# Designing a minibinder for a FeoA-like domain

The surface this binder covers combines exposed beta strands, a neighbouring loop and a helical patch where hydrophobic side chains lie among charged ones. It belongs to a bacterial ferrous iron transporter FeoA-like domain-containing protein.

Target sequence: MDLLMAPTGKIMRIIKIKLDGEQKKQLANMGFVENANITVLTENTGNIIVNVKDSRVGIGKDIAQRIIVVPE

Starting binder, 87 residues: MSEEVIYEDENFIVRAEPQGDGSRVLKFVVKSKKTGEESIMFIWYDEESKKFLYAYVGPLVKPIDDKLVEELIRKAREIFRREFGLR

Structure prediction before any mutation:
């Protein structure tokens, strides 16, 4: 499922990131890499707040749809 | 030094960091006037979806609302139009 569909508070694991190039590298620097744990904390109108790499990160919903996760 | 204030209201001041060579990822530093805390917003134009994509890191996750995001996207489009020929 994509990350936007993930239930809040559930620990998920990233299995695929549907971005490439500089943009993928930038997300990787924030902790968005395959096999990383990620938890959706809050959903706003245009973005979500997640916990990844022990940090809180806000991402737009369009990025969230590009991050494929499964339950841990 | 080359950081430009691109947006300011009663709650926030936002500066654009200078672009690195060839980088198409914009970096906006968002500072809360209330707390002094800073967050960094990374934003770029995605050709596939024809939308600006963004992520931000730092303690300001809750206060950065949709209205502020919309303003910053407008500024990003101006920068992309100027620097990269976006229409």
């Amino acid at each position: 499922m994509d990350l936007l569909m993930a239930p809040t508070g559930k620990i998920m694991r990233i299995i695929k990131i549907k971005l490439d190039g500089e943009q993928k590298k930038q997300l990787a620097n924030m902790g968005f890499v395959e096999n990383a744990n990620i938890t959706v904390l809050t959903e706003n109108t245009g973005n979500i707040i997640v916990n990844v790499k022990d940090s809180r990160v806000g991402i737009g919903k369009d990025i969230a749809q590009r991050i494929i996760v499964v339950p841990e | 030094m080359s950081e430009e204030v691109i947006y300011e209201d009663e709650n926030f001041i936002v500066r654009a960091e200078p672009q690195g060579d060839g980088s198409r990822v914009l970096k906006f530093v968002v500072k809360s006037k209330k707390t002094g805390e800073e967050s960094i917003m990374f934003i770029w134009y995605d050709e596939e979806s024809k939308k600006f994509l963004y992520a931000y890191v730092g303690p300001l996750v809750k206060p950065i609302d949709d209205k502020l995001v919309e303003e910053l996207i407008r500024k990003a489009r101006e920068i992309f139009r100027r620097e990269f020929g976006l229409r």

The binder's fifth strand pairs with the target's backbone at Gly58 and Gly60, while its fourth strand faces the target's helices. All structures and binding outcomes here are computed predictions, with no measured affinities behind them. Each mutant is made from, and compared with, the best design so far, called the template.

## 1. Ala55 to Ser and Tyr56 to Arg

Q: Would I regret ordering Ala55 to Ser with Tyr56 to Arg?

A: Probably; predicted binding gets far worse. In the template's fifth strand, Ala55 rests against target Met30 and Ile59. Binder Tyr56 hydrogen-bonds to target Asn47, touches Ile49 and pairs backbones with Gly58. The mutant cannot be placed reliably on the target, and the effects of its two mutations cannot be separated here.

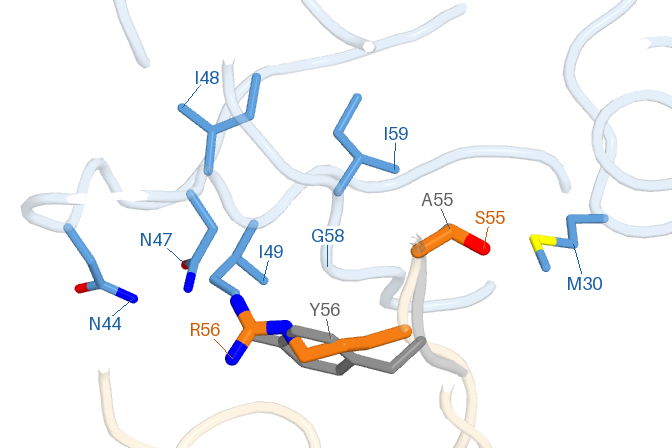
Ala55 to Ser and Tyr56 to Arg laid onto the template's pose, with old side chains gray, new ones orange and target residues, including Met30, Asn47 and Ile59, blue. Only one of the repeated predictions is pictured each time, with dashes for its possible hydrogen bonds; only those that persist from model to model count as bonds in the text.

## 2. Ala55 to Glu and Val57 to Ser

Q: How would Ala55 to Glu with Val57 to Ser change the binder's engagement with the target?

A: It weakens predicted engagement. Both original side chains lean on target Met30, and binder Val57 also meets the target's own Val57. No dependable bound arrangement emerges for the mutant, perhaps because polar groups are costly to bury against this greasy patch.

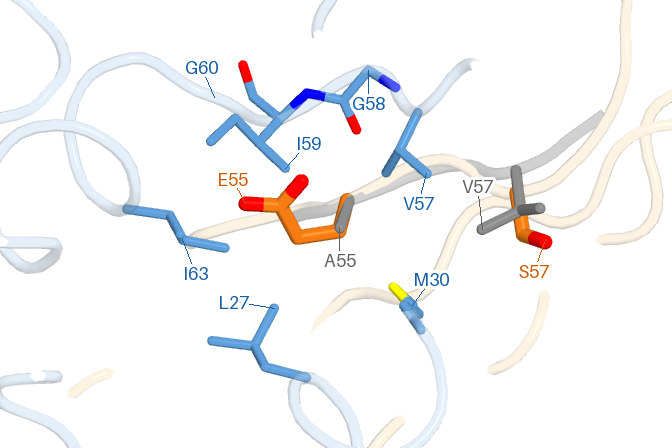
Ala55 to Glu and Val57 to Ser laid onto the template's pose, near target Met30, Val57 and Ile59.

## 3. Gly20 to Asp and Leu53 to Met

Q: Does Gly20 to Asp with Leu53 to Met strengthen or weaken the complex?

A: It does neither in the prediction, so the template stays. Binder loop position 20 makes no lasting contact either way. On the fifth strand, Met53 keeps leucine's contacts with target Asp62 and Ile63 and also reaches Arg66. Binder Val25 gains target Gln23, but binder Asp66 loses contacts at target Thr45 and Gly46, so gains and losses may cancel.

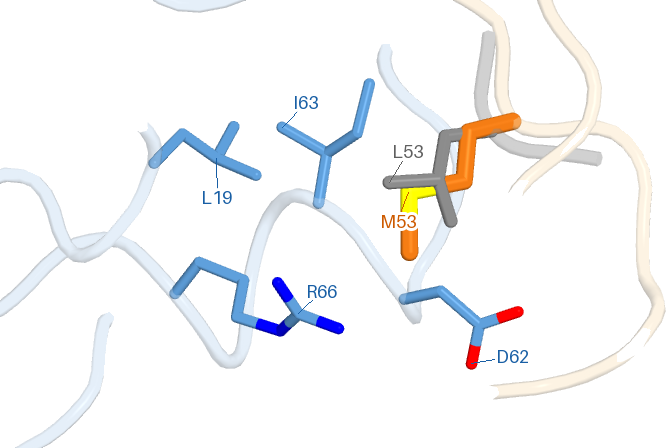
Leu53 to Met beside target Asp62, Ile63 and Arg66.

## 4. Tyr54 to Asn

Q: How is the thermodynamic favourability of binding affected by Tyr54 to Asn?

A: It is predicted to go down. This fifth-strand tyrosine lies against target Asn47 and Gly60 and hydrogen-bonds to the target backbone at Gly46 and Gly60. With asparagine, the binder's placement becomes uncertain. The shorter side chain probably cannot match the ring's reach or packing.

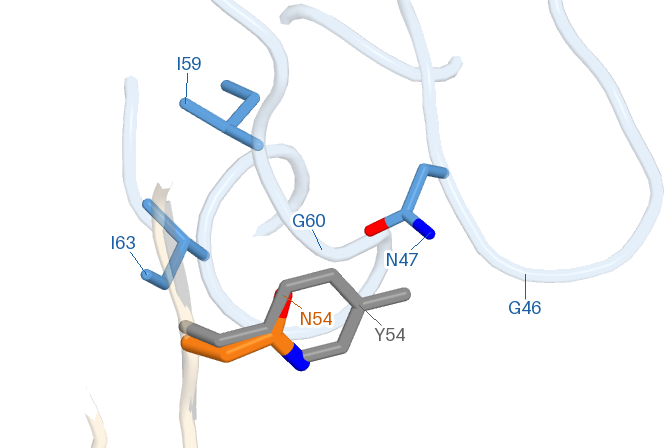
Tyr54 to Asn beside target Gly46, Asn47 and Gly60.

## 5. Val57 to Ala

Q: Judge the Val57 to Ala mutant: does binding drop?

A: No, predicted binding climbs, and this mutant becomes the template. The binder's valine presses on target Met30 and Val57, whereas alanine only grazes them and Arg56. Packing also disappears between binder Ala55 and target Ile59, and between binder Asp66 and target Thr45. These losses do not explain the gain, though a smaller residue might let the paired strands settle more comfortably.

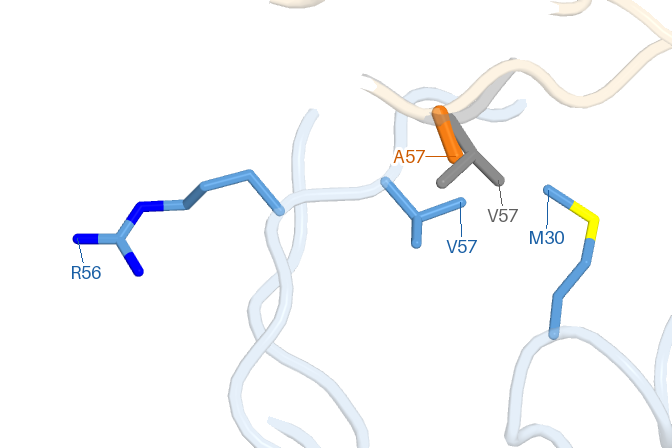
Binder Val57 to Ala opposite target Met30, Arg56 and Val57.

## 6. Tyr56 to Ser

Q: Is binding lost with Tyr56 to Ser?

A: Yes, modelled binding declines. Serine keeps the backbone hydrogen bond to target Gly58 but gives up tyrosine's packing there and its hydrogen bond to target Asn47. Although binder Asp66 again rests on target Thr45, the result suggests that the tyrosine side chain adds something beyond strand pairing.

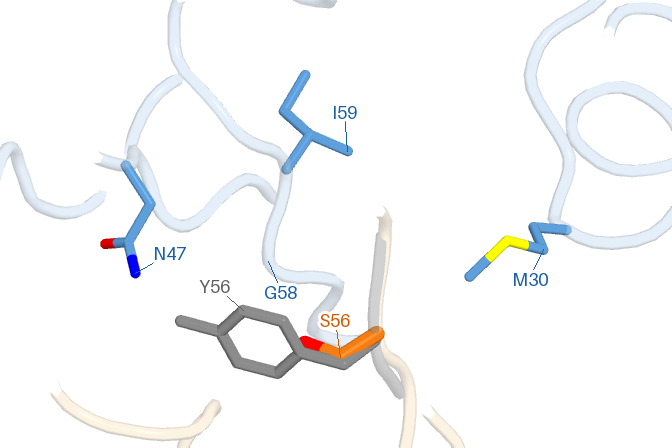
Tyr56 to Ser near target Asn47 and Gly58.

## 7. Tyr56 to Arg

Q: Is Tyr56 to Arg alone something I'd regret ordering?

A: Probably; computed binding gets much worse. Tyrosine's contacts with target Asn47 and Gly58 give way to a complex with no trustworthy arrangement. Glycine leaves a flat stretch of backbone exposed, which a rigid ring plausibly covers better than a flexible, charged chain.

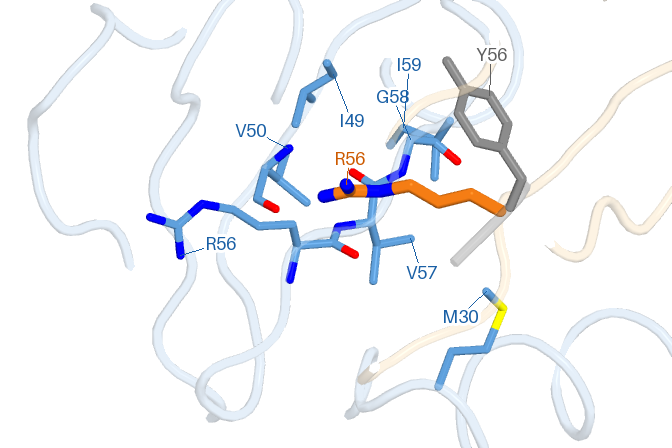
Tyr56 to Arg laid onto the template's pose, near target Ile49, Arg56 and Gly58.

## 8. Tyr54 to Leu and Tyr56 to Lys

Q: How would Tyr54 to Leu with Tyr56 to Lys change engagement with the target?

A: It greatly weakens predicted engagement. The binder loses both side chains that address target Gly46, Asn47, Gly58 and Gly60, and finds no convincing position. Leucine is hydrophobic but has neither ring nor hydroxyl, and lysine adds a charge; either could contribute.

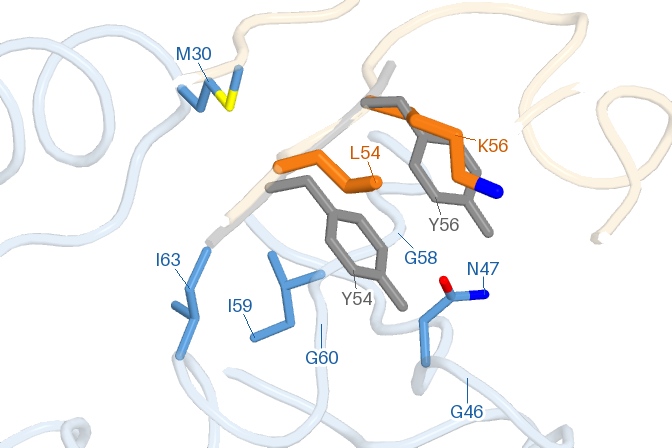
Tyr54 to Leu and Tyr56 to Lys near target Gly46, Asn47, Gly58 and Gly60.

## 9. Tyr54 to Phe and Tyr56 to Lys

Q: Does Tyr54 to Phe with Tyr56 to Lys strengthen or weaken the complex?

A: It weakens the modelled complex severely, again leaving the binder's position unresolved. Phenylalanine keeps the ring but lacks a hydroxyl to offer target Gly46, while lysine replaces the tyrosine that bonds to target Asn47. A ring at binder position 54 does not rescue this pair, although phenylalanine alone remains untested.

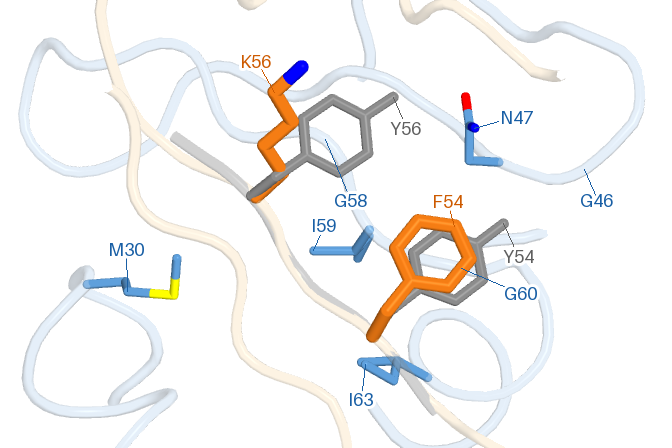
Tyr54 to Phe and Tyr56 to Lys near target Gly46, Asn47, Gly58 and Gly60.

## 10. Leu53 to Val and Ala57 to Tyr

Q: What happens to the favourability of binding with Leu53 to Val and Ala57 to Tyr?

A: It is computed to fall. Valine still meets target Asp62 and Ile63, and tyrosine presses on target Met30 and Val57, which alanine only brushes. Binder Glu48 gains a salt bridge to target Arg66, and binder Val25 reaches target Gln26. The added contacts do not explain the decline. Unwelcome bulk at binder position 57 would fit mutant 5, but neither mutation is isolated.

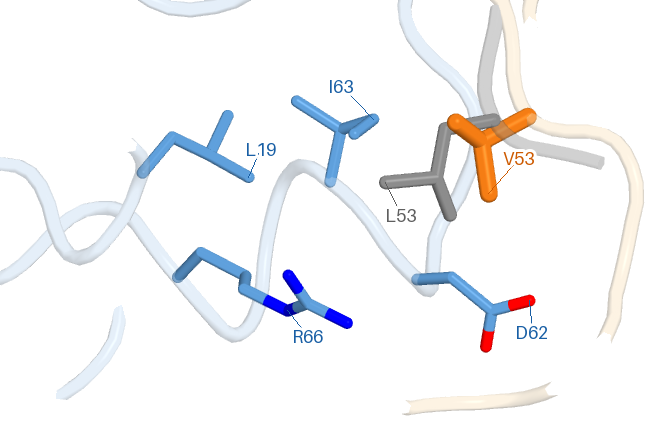
Leu53 to Val beside target Asp62, Ile63 and Arg66.

## 11. Leu53 to Met and Lys62 to Glu

Q: Judge Leu53 to Met with Lys62 to Glu: does binding drop?

A: No, it is predicted to climb, and both mutations enter the template. Binder Met53 adds contact with target Arg66, and binder Trp44 gains target Leu27. In a binder loop, Lys62 only skims target Ile49, whereas Glu62 forms a salt bridge with target Arg56. The charge reversal is a tempting explanation, since Met53 brings no net gain in mutant 3, but that comparison involves a different template and companion mutation.

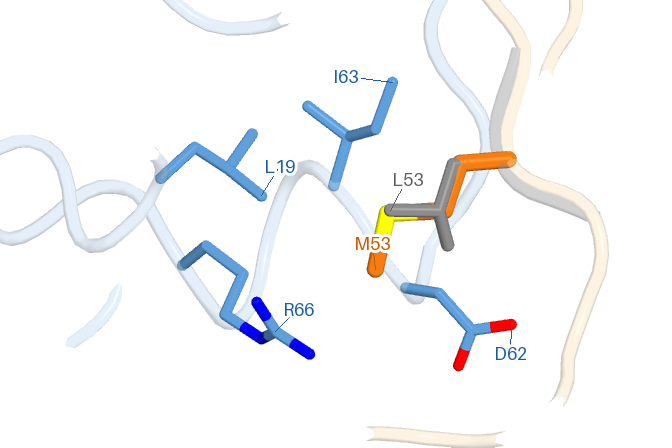
Leu53 to Met among target Leu19, Asp62, Ile63 and Arg66.

## 12. Asp46 to Ile

Q: Is binding lost with Asp46 to Ile?

A: Yes, predicted binding declines steeply. On the binder's fourth strand, Asp46 makes a salt bridge with target Arg66; uncharged isoleucine merely grazes target Gln23. Binder Ser23 and Arg24 also lose their hydrogen bonds to target Glu22, and binder Lys51 its salt bridge to target Asp62. The aspartate may therefore help align this whole side of the interface.

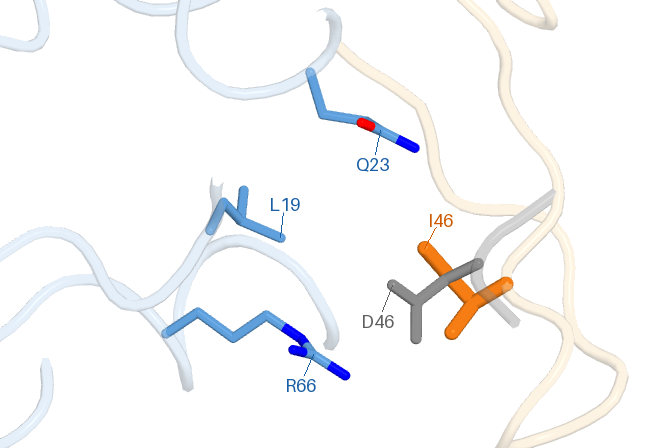
Asp46 to Ile near target Leu19, Gln23 and Arg66.

## 13. Phe42 to Lys

Q: Would I regret ordering Phe42 to Lys, binding-wise?

A: Not really; expected binding is about the same, and the template keeps Phe42. This fourth-strand ring lies against target Gln26 and Met30, whereas lysine hydrogen-bonds to Gln26. That bond may offset the lost packing, helped by new contacts from binder Val25 to target Gln26 and from binder Glu62 to target Ile49.

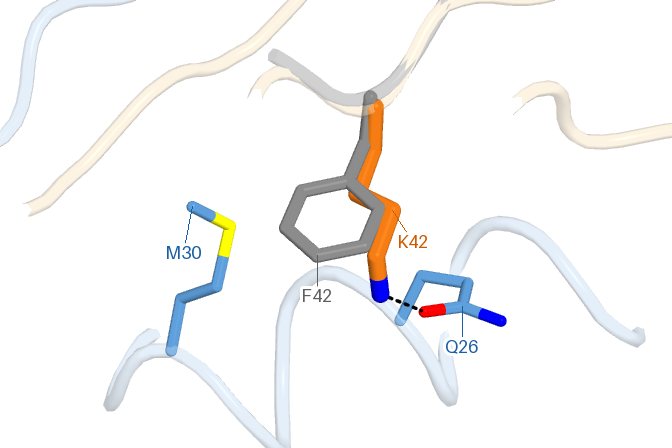
Phe42 to Lys beside target Gln26 and Met30.

## 14. Ala55 to Ile

Q: How would Ala55 to Ile change the binder's engagement?

A: It sharply weakens modelled engagement. Alanine touches only target Met30, while isoleucine also reaches target Leu27, Phe32, Val57 and Ile59, and binder Trp44 loses its contact with target Leu27. The chemistry looks suitable, so the likely problem is space: extra contacts beside a paired strand can signal crowding.

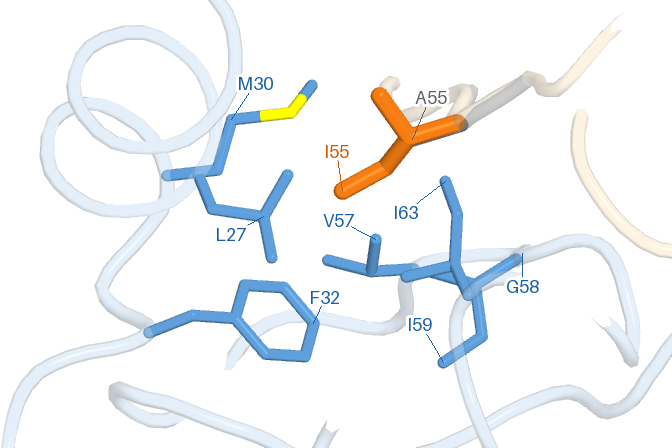
Ala55 to Ile among target Leu27, Met30, Phe32, Val57 and Ile59.

## 15. Arg24 to Pro

Q: Does Arg24 to Pro strengthen or weaken the complex?

A: It is predicted to weaken it greatly. In a binder loop, Arg24 hydrogen-bonds through its backbone to target Glu22. Proline makes no persistent contact, although neighbouring Val25 gains target Gln26. Proline has no backbone NH to donate and restricts loop shape, and either could account for the loss.

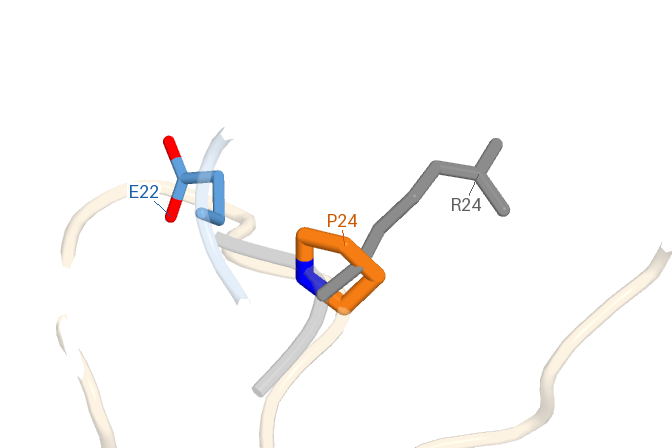
Arg24 to Pro near target Glu22.

## 16. Pro63 to Glu

Q: How does Pro63 to Glu affect the thermodynamic favourability of binding?

A: It goes up in the prediction, and the mutation is kept. Neither residue at this binder loop position holds a steady contact with the target, and the only addition is binder Lys51 packing against target Asp62. The contacts thus explain little; a freer loop or attraction toward target Arg56 might help.

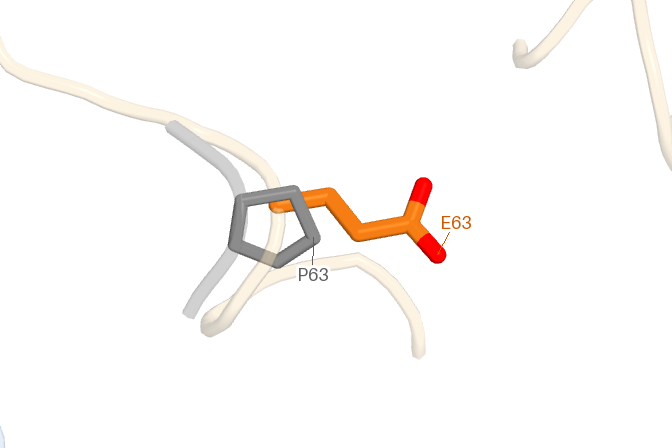
Pro63 to Glu, with no target residue close enough to be drawn.

## What this target wants

The best design is mutant 16, which carries Leu53 to Met, Val57 to Ala, Lys62 to Glu and Pro63 to Glu. It is predicted to bind far better than the start, with a confidently modelled interface.

Final sequence: MSEEVIYEDENFIVRAEPQGDGSRVLKFVVKSKKTGEESIMFIWYDEESKKFMYAYAGPLVEEIDDKLVEELIRKAREIFRREFGLR

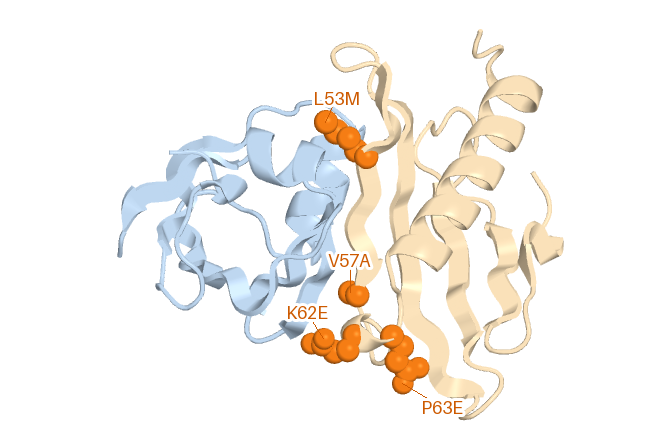
The whole final complex, with the target pale blue, the binder pale orange and side chains that differ from the start as orange spheres.

The predictions favour a binder strand paired with target Gly58 and Gly60. One face carries Tyr54 and Tyr56, which cover those glycines and hydrogen-bond to target Gly46 and Asn47. The other presents small side chains, Ala55 and Ala57, toward target Met30. Nearby, hydrophobic binder residues Trp44 and Met53 cover target Ile63.

Around this core, the favoured design matches charges: binder Asp46 with target Arg66, binder Lys51 with target Asp62, and binder Glu62 with target Arg56. It also keeps binder Ser23 and the backbone of Arg24 bonded to target Glu22. Binder position 42 accepts phenylalanine or lysine, and position 63 does better with glutamate than proline.

In the binder, the predictions argue against replacing either fifth-strand tyrosine with a small or charged residue, adding bulk at 55 and probably 57, trading the acid at 46 for a hydrophobic side chain, or putting proline at 24.